Designing a minibinder against BlaI

The target is the regulatory protein BlaI from Phycisphaerae.

Target sequence: MPRKQSQKENSRPSELELQVLSVLWDKGPASVRDVMNSLPDGKQRAYTSVLSVMQVMEKKRLLTHTRQGNTHIYKPTKPRRAVVDPLMKRLASNIFNGSKVSMVQSLLGSEKLTDAELAKLEQLIESKKK

Starting binder: NASIEELKAIVLAAIEGFQPNMRNAYEFMLEEIFDYAKQGDKKSLKEFLEFMKRDSKVNNPKERKVARILIRLLEKLLAQ

The predicted pose of the binder on its target:
């Protein structure tokens, strides 16, 4: 029995929300000020826009905070894989006909790999053999 | 020559028509600013002043106007 889902924009992280999560996964818990200073285009964004997005992310339970004095320190509620894996599955399904091999081929297209990257990919391939 | 209280009221009036998420963000930031002022935390006030100087140059005209008012507010708080 099909069920009507909640609004799409509330269930999918936006580009800015993914960038905020990426900063917090990489840098650890941080204030809005610290996040803004770490975003690649943070100098072109209004401080209050980043603050508003992070408050919305908390309402959506993508972030939680603690207080350090008067400052809110935000952290993700989910690990990177829990957010990234559904996005990767959707991309594979919608663009690559469910083919993980085709996705990997597209990523590796014209890019050259270093010897270290190639060795690491070989390790990952071996680990996926059952 | 608007007082601190008058500038605060002008900000609150200017954001009244903003979307609720943005209005809430400005109200939260105002509380932070006045909390830092009460504590004498001029370092934090100067950091917010620099943020508002950046915000006064973004492409959203409503945000630019509020940022300019907040610059005046922050300058008066720093001068206390």
């Amino acid at each position: 029995m099909p069920r009507k889902q909640s609004q799409k924009e509330n269930s999918r992280p936006s580009e800015l929300e993914l960038q905020v999560l990426s900063v917090l996964w990489d840098k650890g818990p941080a204030s809005v000020r610290d996040v803004m200073n770490s975003l690649p285009d943070g100098k072109q964004r209004a401080y209050t826009s980043v603050l508003s997005v992070m408050q919305v992310m908390e309402k959506k339970r993508l972030l939680t905070h603690t207080r350090q004095g008067n400052t809110h320190i935000y952290k993700p509620t989910k690990p990177r894989r829990a957010v990234v894996d559904p996005l990767m599955k959707r991309l594979a399904s919608n663009i690559f006909n469910g083919s993980k091999v085709s996705m990997v081929q597209s990523l590796l297209g014209s890019e050259k790999l270093t010897d270290a990257e190639l060795a690491k990919l070989e390790q990952l391939i071996e680990s996926k053999k059952k | 020559n608007a007082s601190i209280e008058e500038l605060k009221a002008i900000v609150l009036a200017a954001i009244e028509g903003f979307q609720p998420n943005m209005r809430n963000a400005y109200e939260f930031m105002l509380e932070e600013i006045f909390d830092y002022a009460k504590q004498g935390d001029k370092k934090s006030l100067k950091e917010f002043l620099e943020f508002m100087k950046r915000d006064s140059k973004v492409n959203n005209p409503k945000e630019r106007k509020v940022a300019r008012i907040l610059i005046r507010l922050l300058e008066k708080l720093l001068a206390q």

Every structure and outcome described here is a computational prediction, and none comes from an assay.

1. The first mutant makes the replacements E27K and M29L in the binder's helix 2, and it ranks better than the starting design. Position 27 has no lasting target contact with either residue. Binder M29 rests against target Y47 and T48, whereas leucine only grazes these and L51. Binder D55 meanwhile gains hydrogen bonds to the side chain and backbone of target T48, perhaps because the shorter leucine leaves room. Both replacements carry forward, and this mutant becomes the reference, the running best against which we compare.

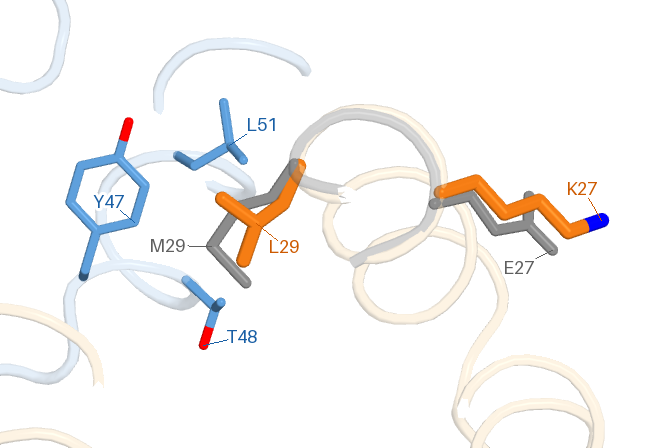
Binder replacements M29L and E27K with target Y47, T48 and L51, showing old side chains in gray, new ones in orange and target residues in blue. Only one of the repeated predictions is pictured each time, with dashes for its possible hydrogen bonds; the text goes by what most predictions agree on, which may be fewer bonds.

2. With L29M in helix 2 and F48S in helix 3, predicted binding is weaker. Methionine recovers its packing against target Y47 and T48, but serine cannot reproduce the contact of the binder's F48 ring with target R33 and Y47. Hydrogen bonds from binder Y36 to target T71 and binder S44 to target R33 also disappear. Losing hydrophobic bulk at 48 is a plausible cause, and the reference stays.

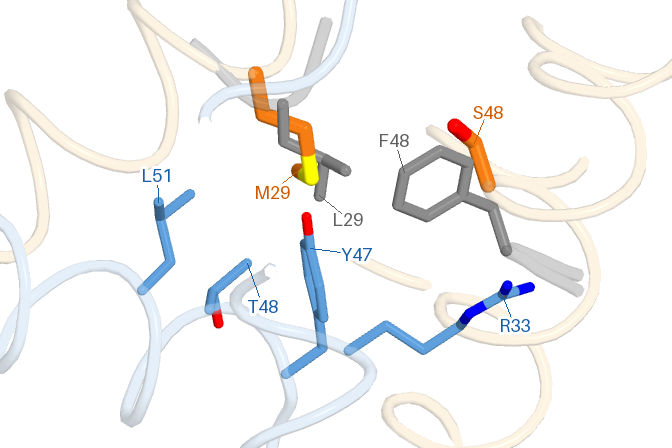
Binder replacements L29M and F48S with target R33, Y47, T48 and L51.

3. Combining E32H in helix 2 with E47I in helix 3 gives a far poorer predicted binder. In the reference, binder E32 only brushes target Y47, while binder E47 forms a salt bridge with target R33. Isoleucine has no charge to offer that arginine. The mutant has no reliable docked structure, so we can only suspect the missing bridge.

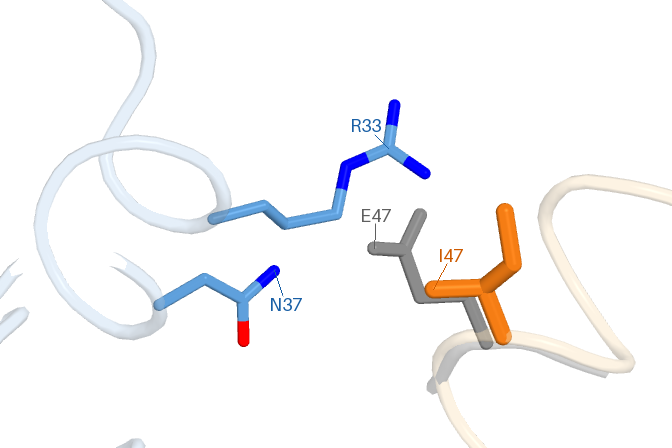
Binder E47I near target R33 and N37, with the mutant superimposed on the reference pose.

4. The mutant with M22N in helix 2 and F48S in helix 3 ranks lower. Binder position 22 trades packing on target T48 for a hydrogen bond to target S52. Serine at 48 leaves target Y47 and scarcely reaches R33. The same hydrogen bonds vanish as in mutant 2, which points toward the shared F48S, although it is never tested alone.

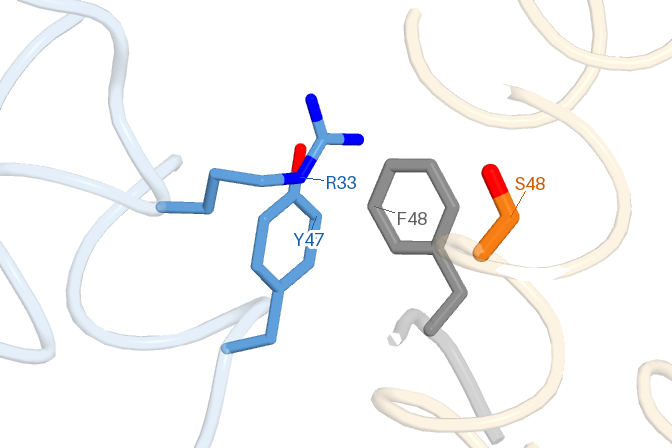
Binder F48S with target R33 and Y47.

5. Next come F28T in helix 2 and F51W in helix 3, and the pair underperforms in silico. Threonine keeps contact with target L51, gives up H72 and hydrogen-bonds to Q55. Tryptophan keeps target R33 and Y47 but loses M36. Binder A25 and L29 gain contacts with target Q55 and Y47 respectively, yet binder S44 loses its hydrogen bond to target R33, and binder D55 its bonds to target T48. The larger ring may be shifting helix 3.

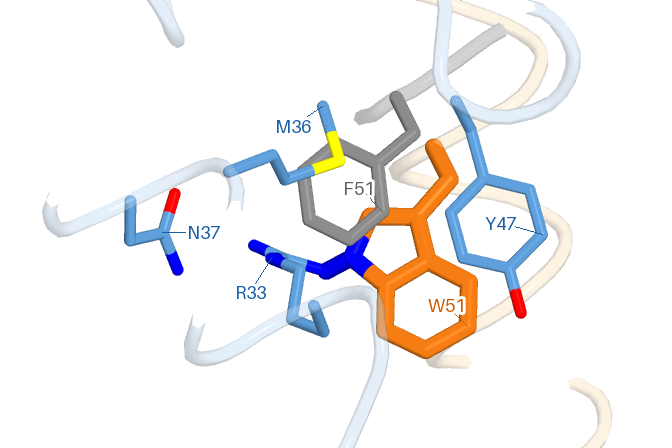
Binder F51W with target R33, M36, N37 and Y47.

6. The neighboring helix 2 replacements A25S and Y26T rank far worse. Binder A25 sits against target L51 and S52, and binder Y26 both packs against and hydrogen-bonds to target T48. Serine adds polarity at a snug contact, while threonine keeps a hydroxyl but lacks tyrosine's reach. Either could matter, since the mutant cannot be placed with confidence.

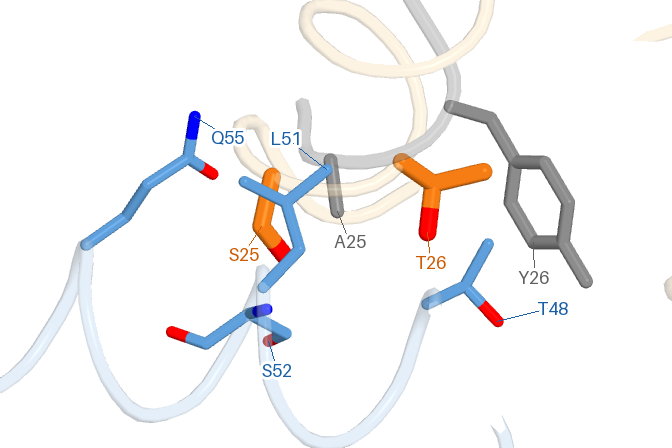
Binder A25S and Y26T near target T48, L51, S52 and Q55, overlaid on the reference pose.

7. For A25W in helix 2 with E63S in helix 4, predicted binding is much weaker. No dependable pose emerges. Binder E63 makes only glancing contact with target T48 and S49, so it seems to have little to lose. The likelier problem is fitting tryptophan where alanine's methyl group meets target L51 and S52.

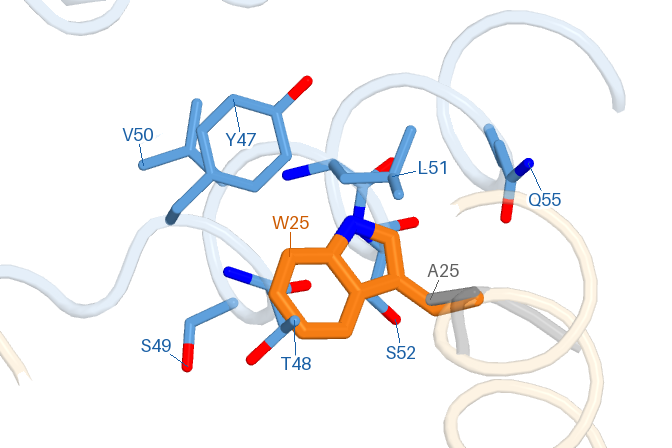
Binder A25W near target T48, L51, S52 and Q55, with the mutant superimposed on the reference pose.

8. The mutant carrying F48L in helix 3 and E63I in helix 4 is a better predicted binder. Leucine preserves the packing on target R33 and Y47, so that contact needs no aromatic ring. Isoleucine exchanges glutamate's marginal contacts for packing on target A46, a natural nonpolar partner. Binder M22 gains target S49 and binder D35 gains target N70, while binder E47 stops packing on target R33 but keeps its salt bridge. We cannot divide the credit, and both replacements enter the new reference.

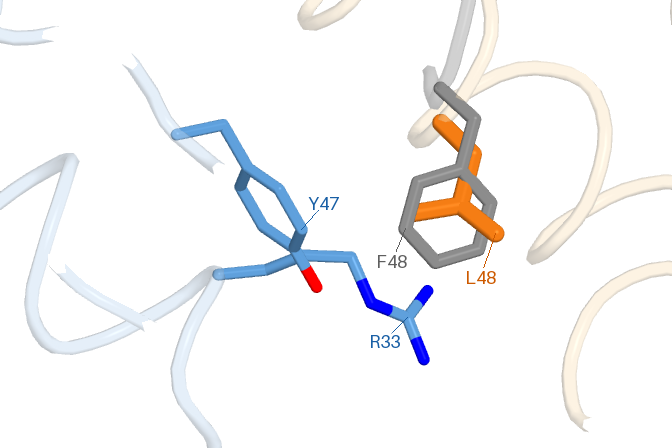
Binder F48L with target R33 and Y47.

9. With F28S and D35G, both in helix 2, the mutant ranks about level with the reference. Serine abandons the ring's packing on target L51 and H72 and hydrogen-bonds to Q55. At binder position 35, packing on target N70 gives way to a backbone hydrogen bond with it. Binder D55 loses its bond to the backbone of target T48. The new polar contacts may offset these losses, and the reference is retained.

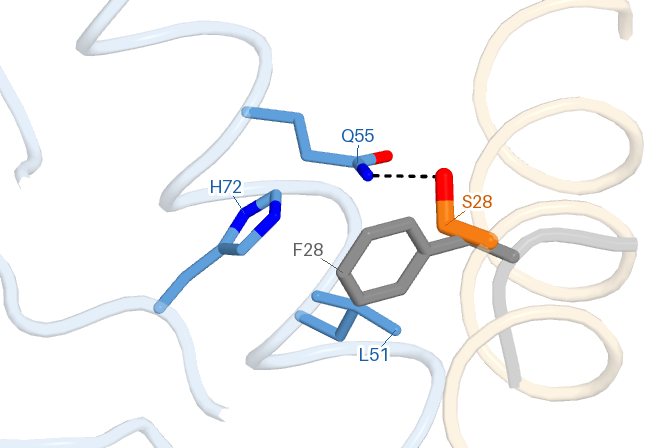
Binder F28S with target L51, Q55 and H72.

10. Pairing Y26H in helix 2 with S44L in helix 3 ranks far lower. Each alters a hydrogen-bonding residue: binder Y26 bonds to target T48, and binder S44 to target R33. Histidine is shorter than tyrosine, and leucine's side chain cannot hydrogen-bond. With the docking left uncertain, we cannot tell which matters more.

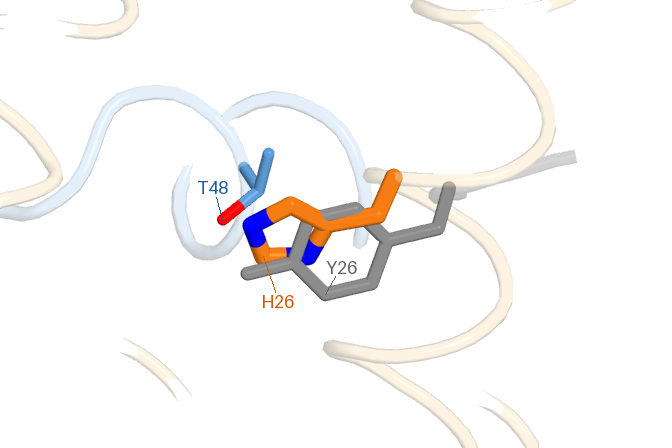
Binder Y26H near target T48, overlaid on the reference pose.

11. The helix 2 replacements A25G and Y36W make a much poorer predicted binder. Glycine removes the methyl group facing target L51 and S52, and it tends to loosen helices. Binder Y36 lies against target N70 and hydrogen-bonds to R33 and T71, an arrangement that tryptophan, bulkier and without a hydroxyl, is unlikely to copy. No trustworthy pose is available to check either idea.

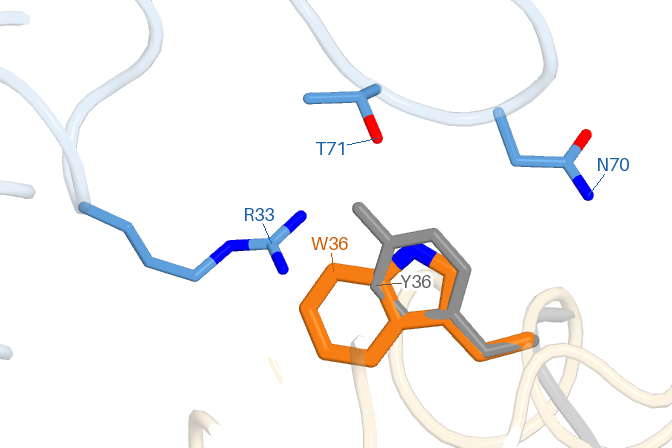
Binder Y36W near target R33, N70 and T71, with the mutant superimposed on the reference pose.

12. The mutant with F28M in helix 2 and I63T in helix 4 underperforms by a wide margin in silico. Methionine keeps the contacts with target L51 and H72 and adds Q55. Threonine, smaller and more polar than isoleucine, hardly reaches target A46, and binder D55 loses its bond to the backbone of target T48. Looser packing around A46 may contribute, but these modest changes do not explain so large a drop.

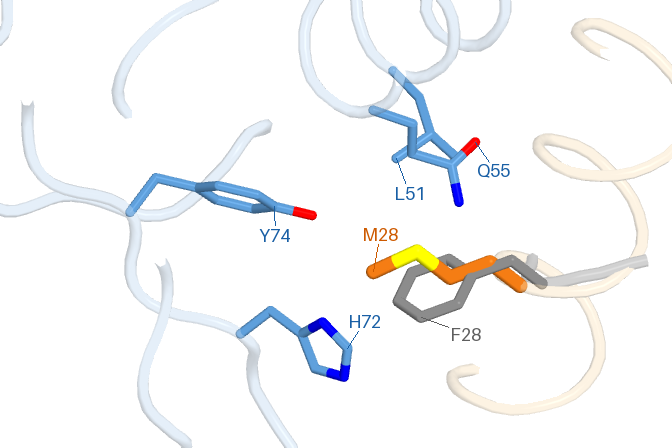
Binder F28M with target L51, Q55, H72 and Y74.

13. When Y26K and Q39R are made together in helix 2, predicted binding is far weaker. The model finds no convincing placement. Binder Q39 only skims target N70, so suspicion falls on losing the tyrosine at target T48, as with threonine and histidine earlier. Both replacements also add positive charge, which may be unwelcome near a target rich in lysine and arginine.

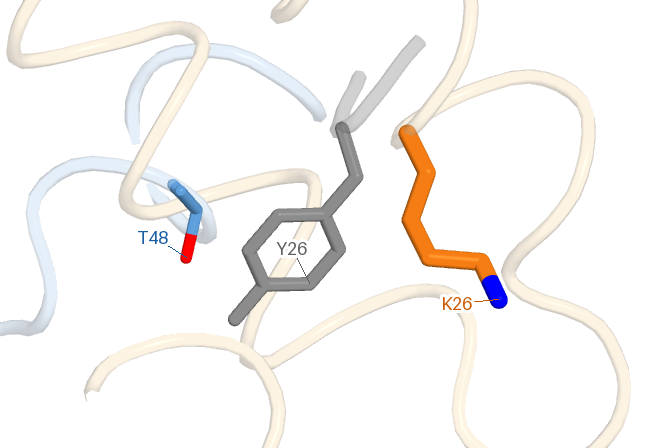
Binder Y26K near target T48, overlaid on the reference pose.

14. A13K in helix 1 with F51D in helix 3 leaves the ranking essentially unchanged. Position 13 has no persistent target contact before or after. Aspartate at 51 loses target M36 but still meets Y47 and R33, now forming a salt bridge with the arginine. Binder Q39, M52 and R54 gain contacts with target N70, T48 and M36 respectively, while binder Y36 loses its hydrogen bonds and binder D35 its packing. Charge pairing seems to compensate for the ring, and we keep the reference.

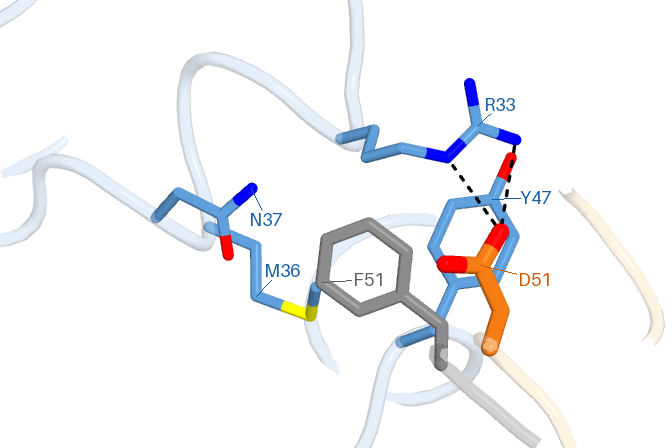
Binder F51D with target R33, M36, N37 and Y47.

15. The mutant with M22K in helix 2 and E47K in helix 3 ranks much worse. Lysine at 22 preserves packing on target T48 and S49 and adds a hydrogen bond to S49. Lysine at 47 lies against target R33, putting like charges where the salt bridge was. Binder Y36 and L48 lose their hold on that arginine, and binder D55 loses its bond to the backbone of target T48. Repulsion is the likely explanation.

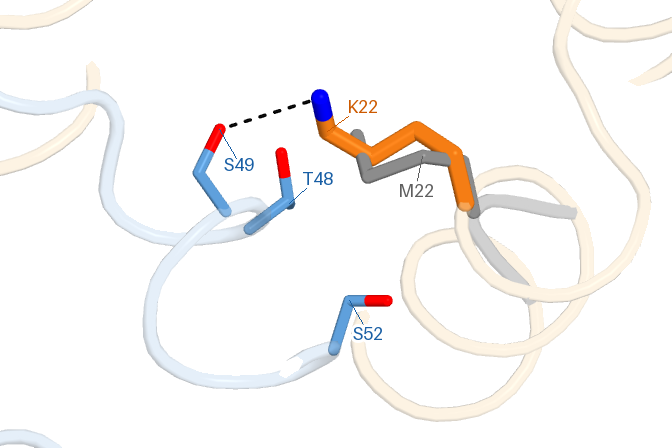
Binder M22K with target T48, S49 and S52.

16. Y36W in helix 2, now with E47Y in helix 3, gives a far poorer predicted binder. Its position on the target is unresolved. The replacements remove both the tyrosine that hydrogen-bonds to target R33 and T71 and the glutamate that pairs with R33. Bulky neutral rings probably substitute badly for those polar partners.

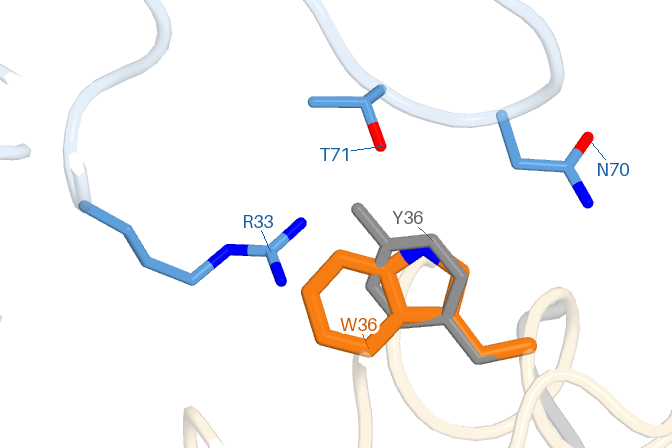
Binder Y36W near target R33, N70 and T71, overlaid on the reference pose.

17. With D35N in helix 2 and E47T in helix 3, the mutant ranks lower. Asparagine packs on target N70 just as aspartate does. Threonine touches target R33 but cannot form the salt bridge. With no other contacts changing, this is good circumstantial evidence for a negative charge at binder position 47, though D35N removes a charge too.

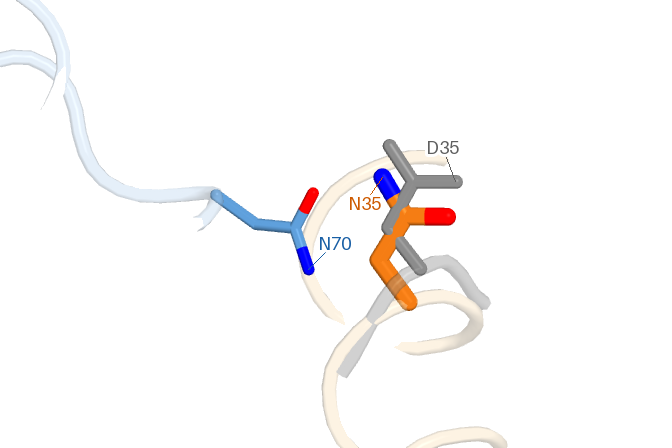
Binder D35N with target N70.

18. For N24A in helix 2 and R54H in helix 3, predicted binding is about the same. Binder N24 grazes target Q55 and K59, and alanine grazes only Q55. Histidine exchanges arginine's faint contacts with target N37 and K43 for a hydrogen bond to the backbone of target R45. Both positions appear peripheral, and the reference stands.

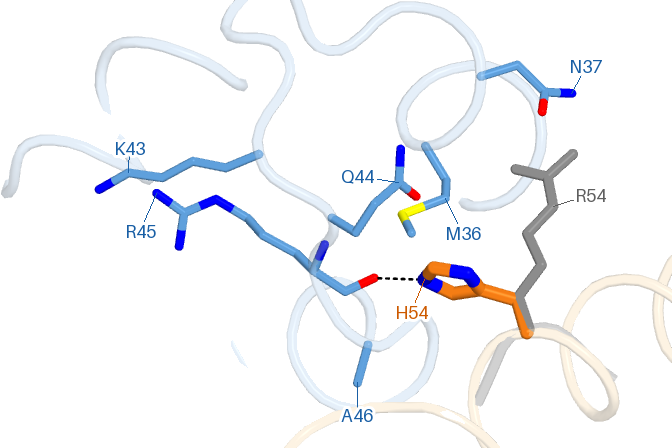
Binder R54H with target N37, K43, R45 and A46.

19. The helix 2 pair A25L and D35P ranks far below the reference. No credible complex is predicted. Leucine may crowd target L51 and S52, where alanine fits. Proline replaces the binder aspartate resting on target N70 and, lacking a backbone NH, may distort the helix. Either could be responsible.

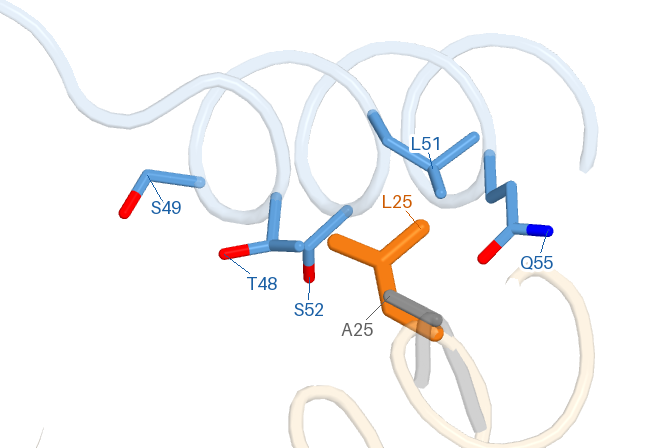
Binder A25L near target T48, L51, S52 and Q55, with the mutant superimposed on the reference pose.

The best design overall is mutant 8, which carries E27K, M29L, F48L and E63I. It ranks far higher than the starting design, and its interface is predicted with confidence.

Final binder: NASIEELKAIVLAAIEGFQPNMRNAYKFLLEEIFDYAKQGDKKSLKELLEFMKRDSKVNNPKIRKVARILIRLLEKLLAQ

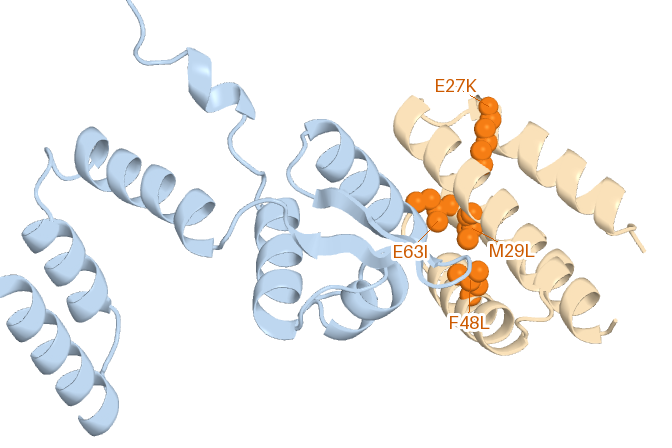
The whole final complex, with the target in pale blue, the binder in pale orange and side chains that differ from the start as orange spheres.

So what does BlaI want from a binder? The predictions favor helices 2 and 3 carrying the interface, though paired replacements make each preference an inference. Against the target helix running from Y47 to V56, they favor a small alanine at binder position 25 and a tyrosine at 26, supported by binder N21 and M22. Binder D55 secures the start of that target helix through hydrogen bonds to Y47 and T48, and leucine at binder position 29 accompanies the added bonds to T48.

Around target R33, the predictions favor glutamate at binder position 47, hydrogen bonds from binder Y36 and S44, and a hydrophobic residue such as leucine at 48. Binder L48, F51 and M52 cover target Y47, while binder V58 and I63 give target A46 nonpolar partners.

Binder positions 24 and 54 look tolerant, and the rings at 28 and 51 can give way when new polar contacts compensate. The predictions argue against resizing binder A25, replacing binder Y26, putting tryptophan at 36 or 51, shrinking 48 to serine, and neutralizing or reversing the charge at 47.